Client: The target is the putative integrase of prophage CP-933C from Xenorhabdus bovienii, possibly just one domain of it.

Target sequence: MAAELNKLSDKKLKALHGKERNVIEFFADGAGLSAKASKVGGISWVFTYRLDGKKLNRLTIGRYPDMPLKQARETRDKCRNWLSSGKDPKLQFNLAMQESLKPVTVKDSIEYWVMYSIR

Starting 92-residue minibinder: SLTKFQAQAELAKRKKLRRKFLRKVLKGLDKKHAKRVIDLIDKKVKEEGPGGMNYFDLVNTLEESYNRKEWKKVKKSFKKEMPKLMKYLESQ

Here is the predicted structure of the unmutated complex.
């Protein structure tokens, strides 16, 4: 049985990256992972999911090319594991991101995004 | 209680830091539009609640708020200012 996963390729991402467009576009890879192409040519990775059948949630997990396709897929799979375990991937991913930094103080989630740095 | 008061004070402090950082990042751009972008980010942070808006969401909101030439300026300024903010936070 052919997999419905892994629809994106490095070749397609290179063609999308840096290309201006009139509207934001989503290009599905499968299993909730999409590449979101901005009007100015940026590419971000989005994981889309429902928690307990409720409203649709979107979690931004990275940006291309700093996070390449393989890593985006690995992160998508981790998010699906959290979801299958009854955990909200948004909370789990943002907590994991905070733990990978040098925390001066551990407080609420709002503090985390201010303190975060890609390098 | 004391813990609730401390949490509210810390959130207000973080909002001031975020707005100051964003004003620095957007300094070379139209002031009225920059204020609207900063206010939009404040709204998104408030609406998302705990764990809702991460670093990539901030970058995406800035990118979506500007044209290509402006976005190049924002990216350059963001890369310049973020290490300064991180150094300040490490010293606290």
């Amino acid at each position: 049985m052919a997999a419905e996963l892994n629809k994106l390729s490095d070749k397609k991402l290179k063609a999308l990256h840096g290309k201006e467009r009139n509207v934001i576009e989503f290009f599905a890879d499968g299993a909730g992972l999409s590449a979101k192409a901005s009007k100015v040519g940026g590419i971000s990775w989005v994981f889309t999911y429902r928690l307990d059948g409720k409203k649709l949630n979107r979690l931004t997990i990275g940006r291309y090319p700093d996070m390449p396709l393989k890593q985006a897929r690995e992160t998508r799979d981790k998010c699906r594991n959290w979801l299958s375990s009854g955990k909200d991937p948004k909370l789990q991913f943002n907590l994991a991101m905070q733990e990978s930094l040098k925390p001066v103080t551990v407080k609420d989630s709002i503090e985390y995004w201010v303190m975060y740095s890609i390098r | 209680s004391l813990t609730k008061f401390q949490a509210q004070a810390e959130l207000a402090k973080r909002k001031k830091l975020r707005r100051k950082f964003l004003r620095k990042v957007l300094k070379g751009l139209d002031k009225k539009h920059a204020k609207r972008v900063i206010d939009l980010i404040d709204k998104k942070v408030k609406e998302e609640g705990p764990g809702g808006m991460n670093y990539f969401d901030l970058v995406n909101t800035l990118e979506e708020s500007y044209n290509r030439k402006e976005w190049k300026k924002v990216k350059k300024s963001f890369k310049k200012e973020m290490p300064k903010l991180m150094k300040y936070l490490e010293s606290q």

How does the binder sit?

Consultant: All structures and effects here are computed predictions, with nothing measured. The binder's fourth helix lies across the target's strands. Its Phe56 packs on target residues Thr60 through Arg63, while its Glu63 and Glu64 form salt bridges with target Arg63 and Lys36. The preceding loop meets a target helix at Asn94, and binder Arg68 pairs with target Glu20. Binder Leu11, Arg14, Tyr55 and Leu89 rest on the target's C-terminal stretch.

This design is our first template, meaning the best so far, against which each replacement in the binder is judged.

Client: What happens with tyrosine in place of Glu64?

Consultant: It is predicted to be very harmful. Glutamate packs on target Ile24 and pairs with Lys36. Tyrosine touches both, plus Ser38, but cannot form the salt bridge. The pose shifts, and binder Glu63 stops packing on target Ser38. Extra packing apparently cannot make up for the lost charge.

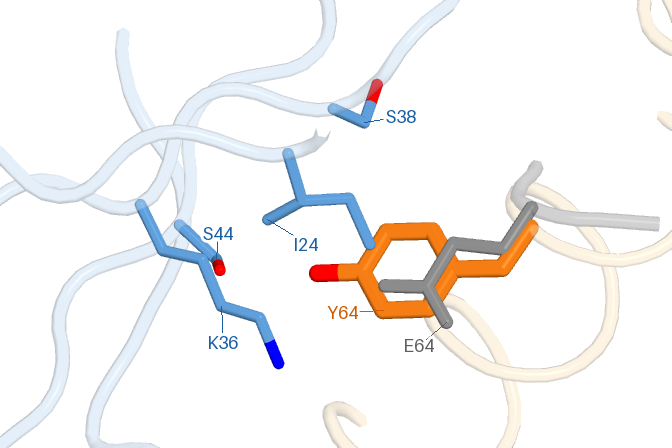
Tyrosine (orange) in place of Glu64 (gray), with target Ile24, Lys36, Ser38 and Ser44 in blue. Only one of the repeated predictions is pictured each time, with dashes for its possible hydrogen bonds; some don't hold up in repeat predictions, and the text doesn't count them.

Client: And arginine in place of Glu10?

Consultant: That is predicted to be harmless, with no gain. Neither side chain at this first-helix position keeps hold of the target, which probably explains why reversing the charge matters so little.

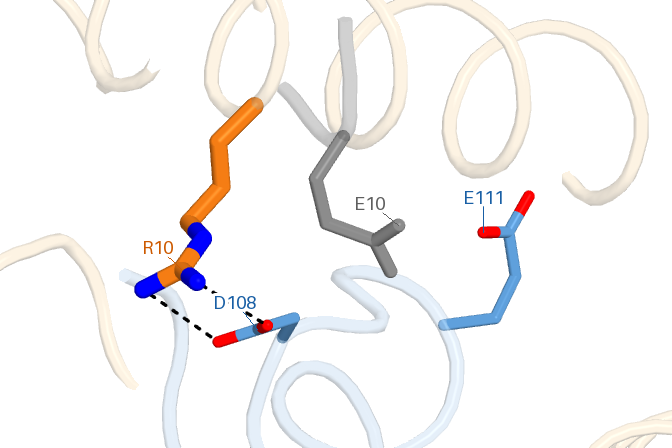
Arginine in place of Glu10, with target Asp108 and Glu111.

Client: What about alanine in place of Glu90?

Consultant: The prediction is neutral. Glutamate, near the end of the last helix, has no lasting target contact to lose. The pose shifts, and alanine merely grazes target Asp108.

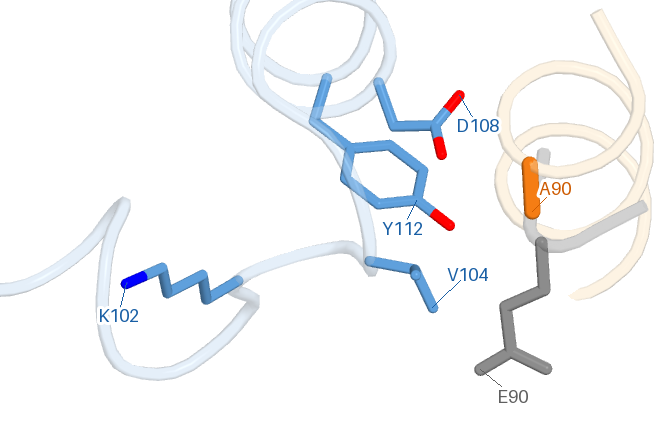
Alanine in place of Glu90, with target Lys102, Val104, Asp108 and Tyr112.

Client: How does isoleucine in place of Leu11 fare?

Consultant: It is predicted to be harmless. Leucine packs from the first helix onto target Ile110, whereas isoleucine loses that contact in a shifted pose. This hydrophobic contact seems dispensable.

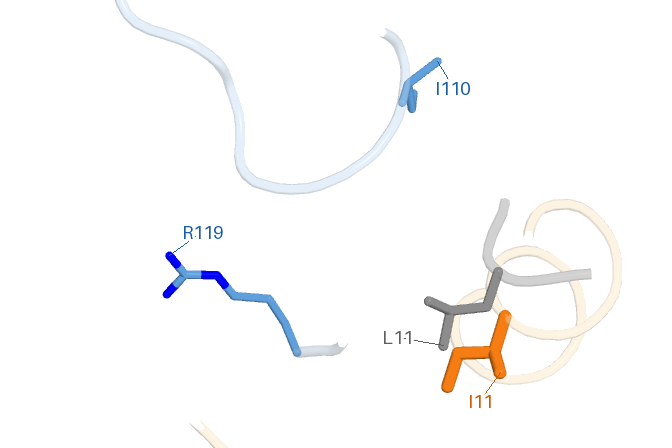
Isoleucine in place of Leu11, with target Ile110 and Arg119.

Client: And valine in place of Ile41?

Consultant: Little change is predicted. The pose moves, but neither residue at this third-helix position consistently reaches the target, so the shorter side chain has no contact to give up.

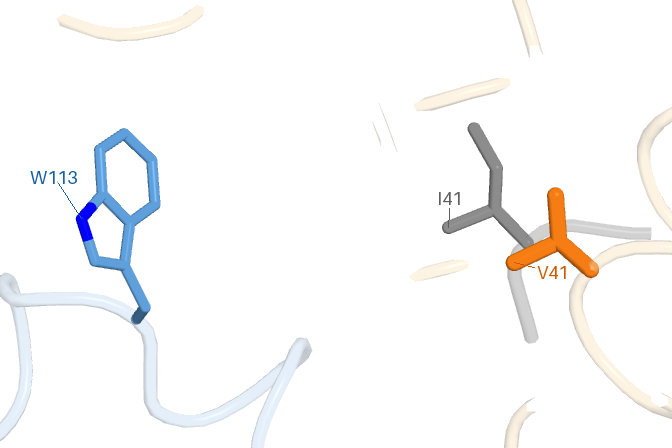
Valine in place of Ile41, with target Trp113.

Client: What does glycine in place of Arg14 do?

Consultant: This design is predicted to be about level with the template. Arginine, in the loop after the first helix, leans on target Glu111. Glycine drops that contact and the pose shifts, again suggesting that this part of the target offers little grip.

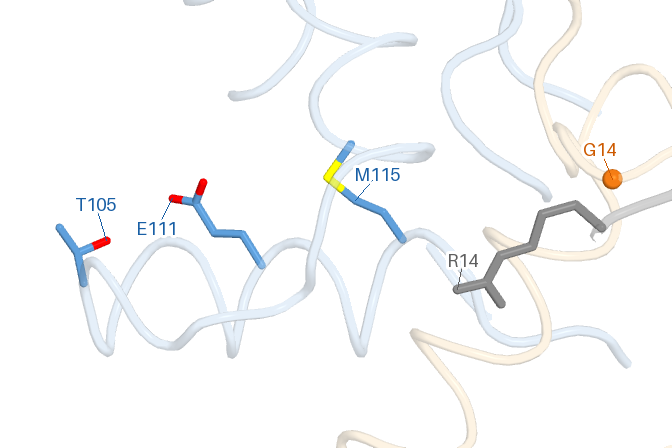
Glycine in place of Arg14, with target Thr105, Glu111 and Met115.

Client: What about aspartate in place of Met53?

Consultant: The replacement is predicted to be severely harmful. Methionine, in the loop before the fourth helix, only brushes target Trp113, while aspartate packs on Ser117. The pose shifts, and binder Arg68 loses its hydrogen bond to the backbone of target Gly18. The local contacts hardly explain so large an effect; perhaps a charge here unsettles the loop.

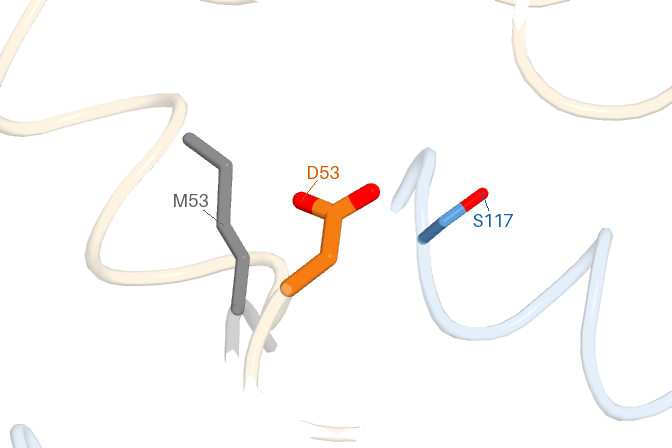
Aspartate in place of Met53, with target Ser117.

Client: And leucine in place of Met86?

Consultant: It is predicted to be harmless. From the last helix, methionine just skims target Met115 and Ser117. Leucine keeps neither contact, and they are presumably too light to be missed.

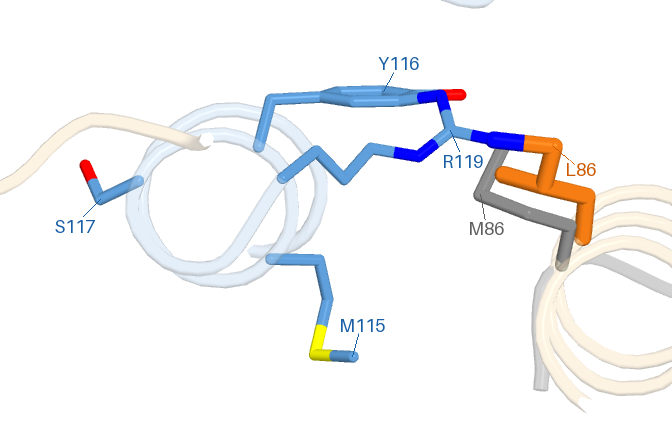
Leucine in place of Met86, with target Met115, Tyr116, Ser117 and Arg119.

Client: How about methionine in place of Glu64?

Consultant: This is predicted to be harmful, though less so than tyrosine. Methionine keeps neither the packing on target Ile24 nor the salt bridge to Lys36. Both uncharged replacements do worse, which points to the negative charge as what matters. Tyrosine's rigid bulk may add to its cost.

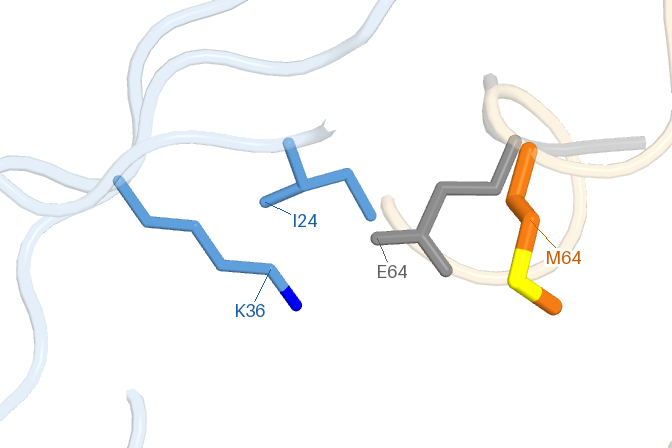
Methionine in place of Glu64, with target Ile24 and Lys36.

Client: What comes of leucine in place of Val45?

Consultant: No real difference is predicted. Valine, in the third helix, grazes target Ile110, while leucine packs on Met115. As the pose shifts, binder Arg14 gains target Trp113 and binder Leu89 gains target Ile110. More packing on this stretch brings no evident reward, so the starting design remains the template.

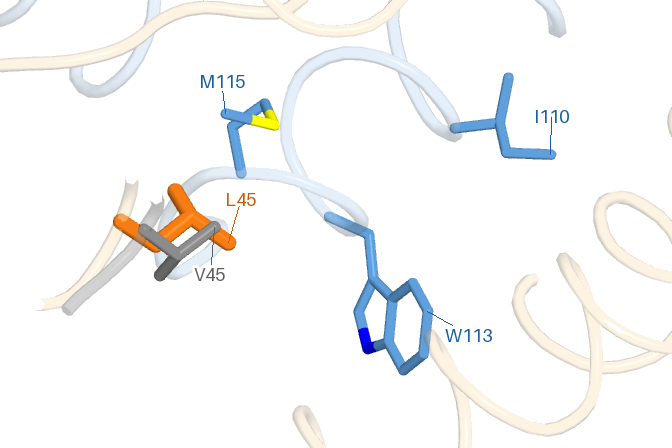
Leucine in place of Val45, with target Ile110, Trp113 and Met115.

Client: And proline in place of Lys15?

Consultant: It is predicted to be helpful, and this design becomes the template. Neither residue has a lasting target contact, but the pose changes. Binder Phe5 now packs on target Met97, and binder Gln6 packs on target Gln98 and hydrogen-bonds to its backbone. Binder Glu63 gives up a hydrogen bond to the backbone of target Gly42.

Proline restricts the backbone and often suits the start of a helix, here the second. It may act indirectly, steering the first helix toward the target.

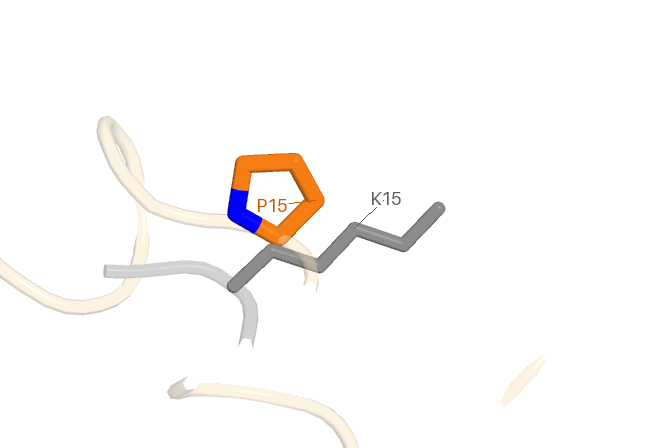
Proline in place of Lys15, with no target residue near enough to be drawn.

Client: What about isoleucine in place of Gly51?

Consultant: The replacement is predicted to be helpful and is carried forward with Pro15 in the new template. Glycine, in the loop after the third helix, offers just a backbone hydrogen bond to target Asn94. Isoleucine keeps it and also packs on target Leu91 and Leu95. Covering these hydrophobic helix residues is the likely benefit.

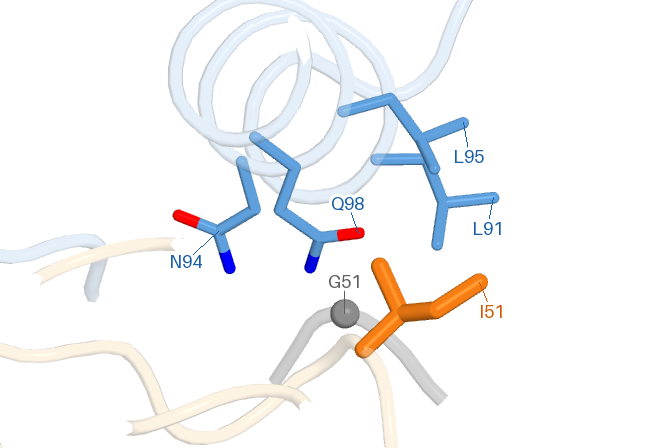
Isoleucine in place of Gly51, with target Leu91, Asn94, Leu95 and Gln98.

Client: How does lysine in place of Arg68 compare?

Consultant: It is predicted to be harmless, but no better. Arginine, in the last helix, forms a salt bridge with target Glu20 and a hydrogen bond to the Gly18 backbone. Lysine loses both, yet packs on Glu20 and Val40. A long, positive side chain may be enough beside this acidic loop.

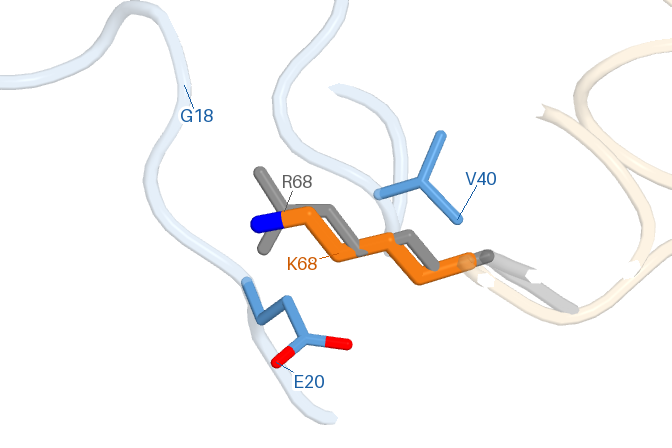
Lysine in place of Arg68, with target Gly18, Glu20 and Val40.

Client: And methionine in place of Leu2?

Consultant: The predicted effect is negligible. The position lies at the binder's N-terminal tip, where neither side chain settles against the target.

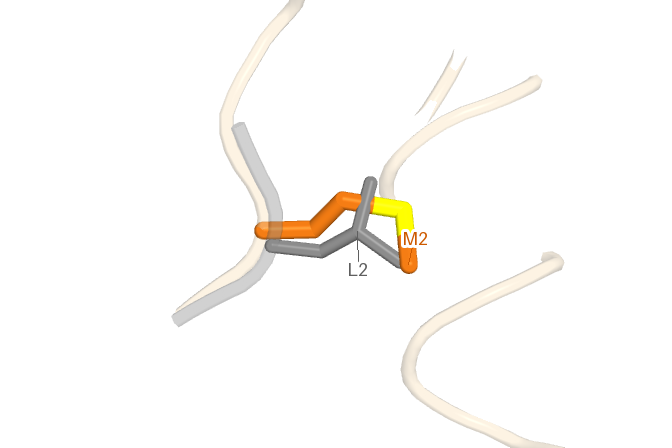
Methionine in place of Leu2, with no target residue near enough to be drawn.

Client: What happens with leucine in place of Phe5?

Consultant: That is predicted to be harmful. Both residues pack from the first helix onto target Met97. With leucine, binder Asn54 also reaches that methionine, but binder Gln6 stops packing on target Gln98. Aromatic rings pair well with methionine, and the broader phenylalanine may hold the helix in position better.

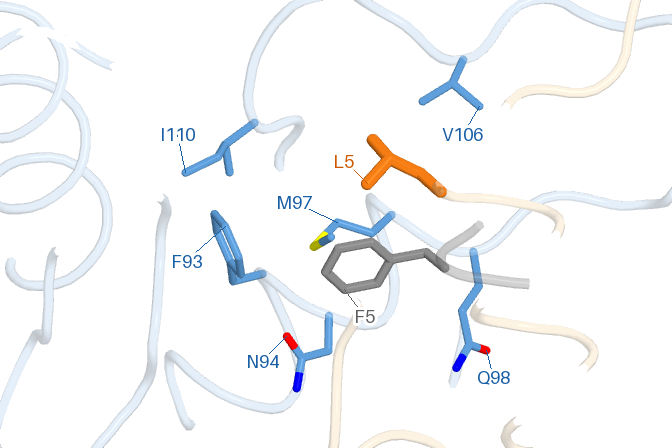
Leucine in place of Phe5, with target Phe93, Asn94, Met97, Gln98, Val106 and Ile110.

Client: And lysine in place of Glu63?

Consultant: It is predicted to be very harmful. Glutamate hydrogen-bonds to target Ser38, packs on Ser38 and Val40, and pairs with Arg63. Lysine retains only the Val40 packing and puts a positive charge beside that arginine, probably turning attraction into repulsion. Binder Val59 also loses target Arg63, and binder Arg68 its bond to target Gly18. New packing by binder Asn54 and Phe56 on target Met97 does not compensate.

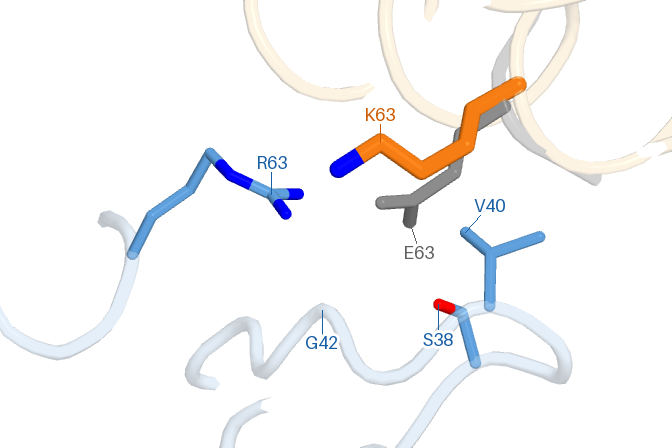
Lysine in place of Glu63, with target Ser38, Val40, Gly42 and Arg63.

Client: Which design is best overall?

Consultant: The one with proline in place of Lys15 and isoleucine in place of Gly51. It is predicted to be far better than the start, and its modelled interface is confident.

Final sequence: SLTKFQAQAELAKRPKLRRKFLRKVLKGLDKKHAKRVIDLIDKKVKEEGPIGMNYFDLVNTLEESYNRKEWKKVKKSFKKEMPKLMKYLESQ

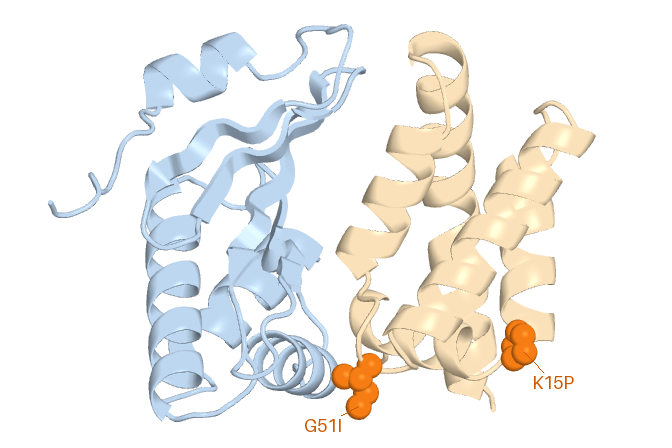
The final complex, with the target pale blue, the binder pale orange and the side chains that differ from the start as orange spheres.

Client: So what does this target want from a binder?

Consultant: On the target's strands, the predictions favor acidic side chains at binder positions 63 and 64, facing target Arg63 and Lys36. On the target's helix, they favor a hydrophobic isoleucine at binder position 51 against target Leu91 and Leu95, and phenylalanine at binder position 5 against target Met97. Proline at 15 appears to support that arrangement from a distance, while 68 accepts arginine or lysine.

Binder Glu48, Asn54, Phe56, Asp57, Asn60 and Trp71 also carry contacts throughout the site, though no replacement tests their importance.

The predictions argue against a positive charge at binder position 63, uncharged tyrosine or methionine at 64, aspartate at 53 and the smaller leucine at 5. They give little reason to chase packing on the target's C-terminal stretch from Ile110 onward, where the final design keeps no steady contact.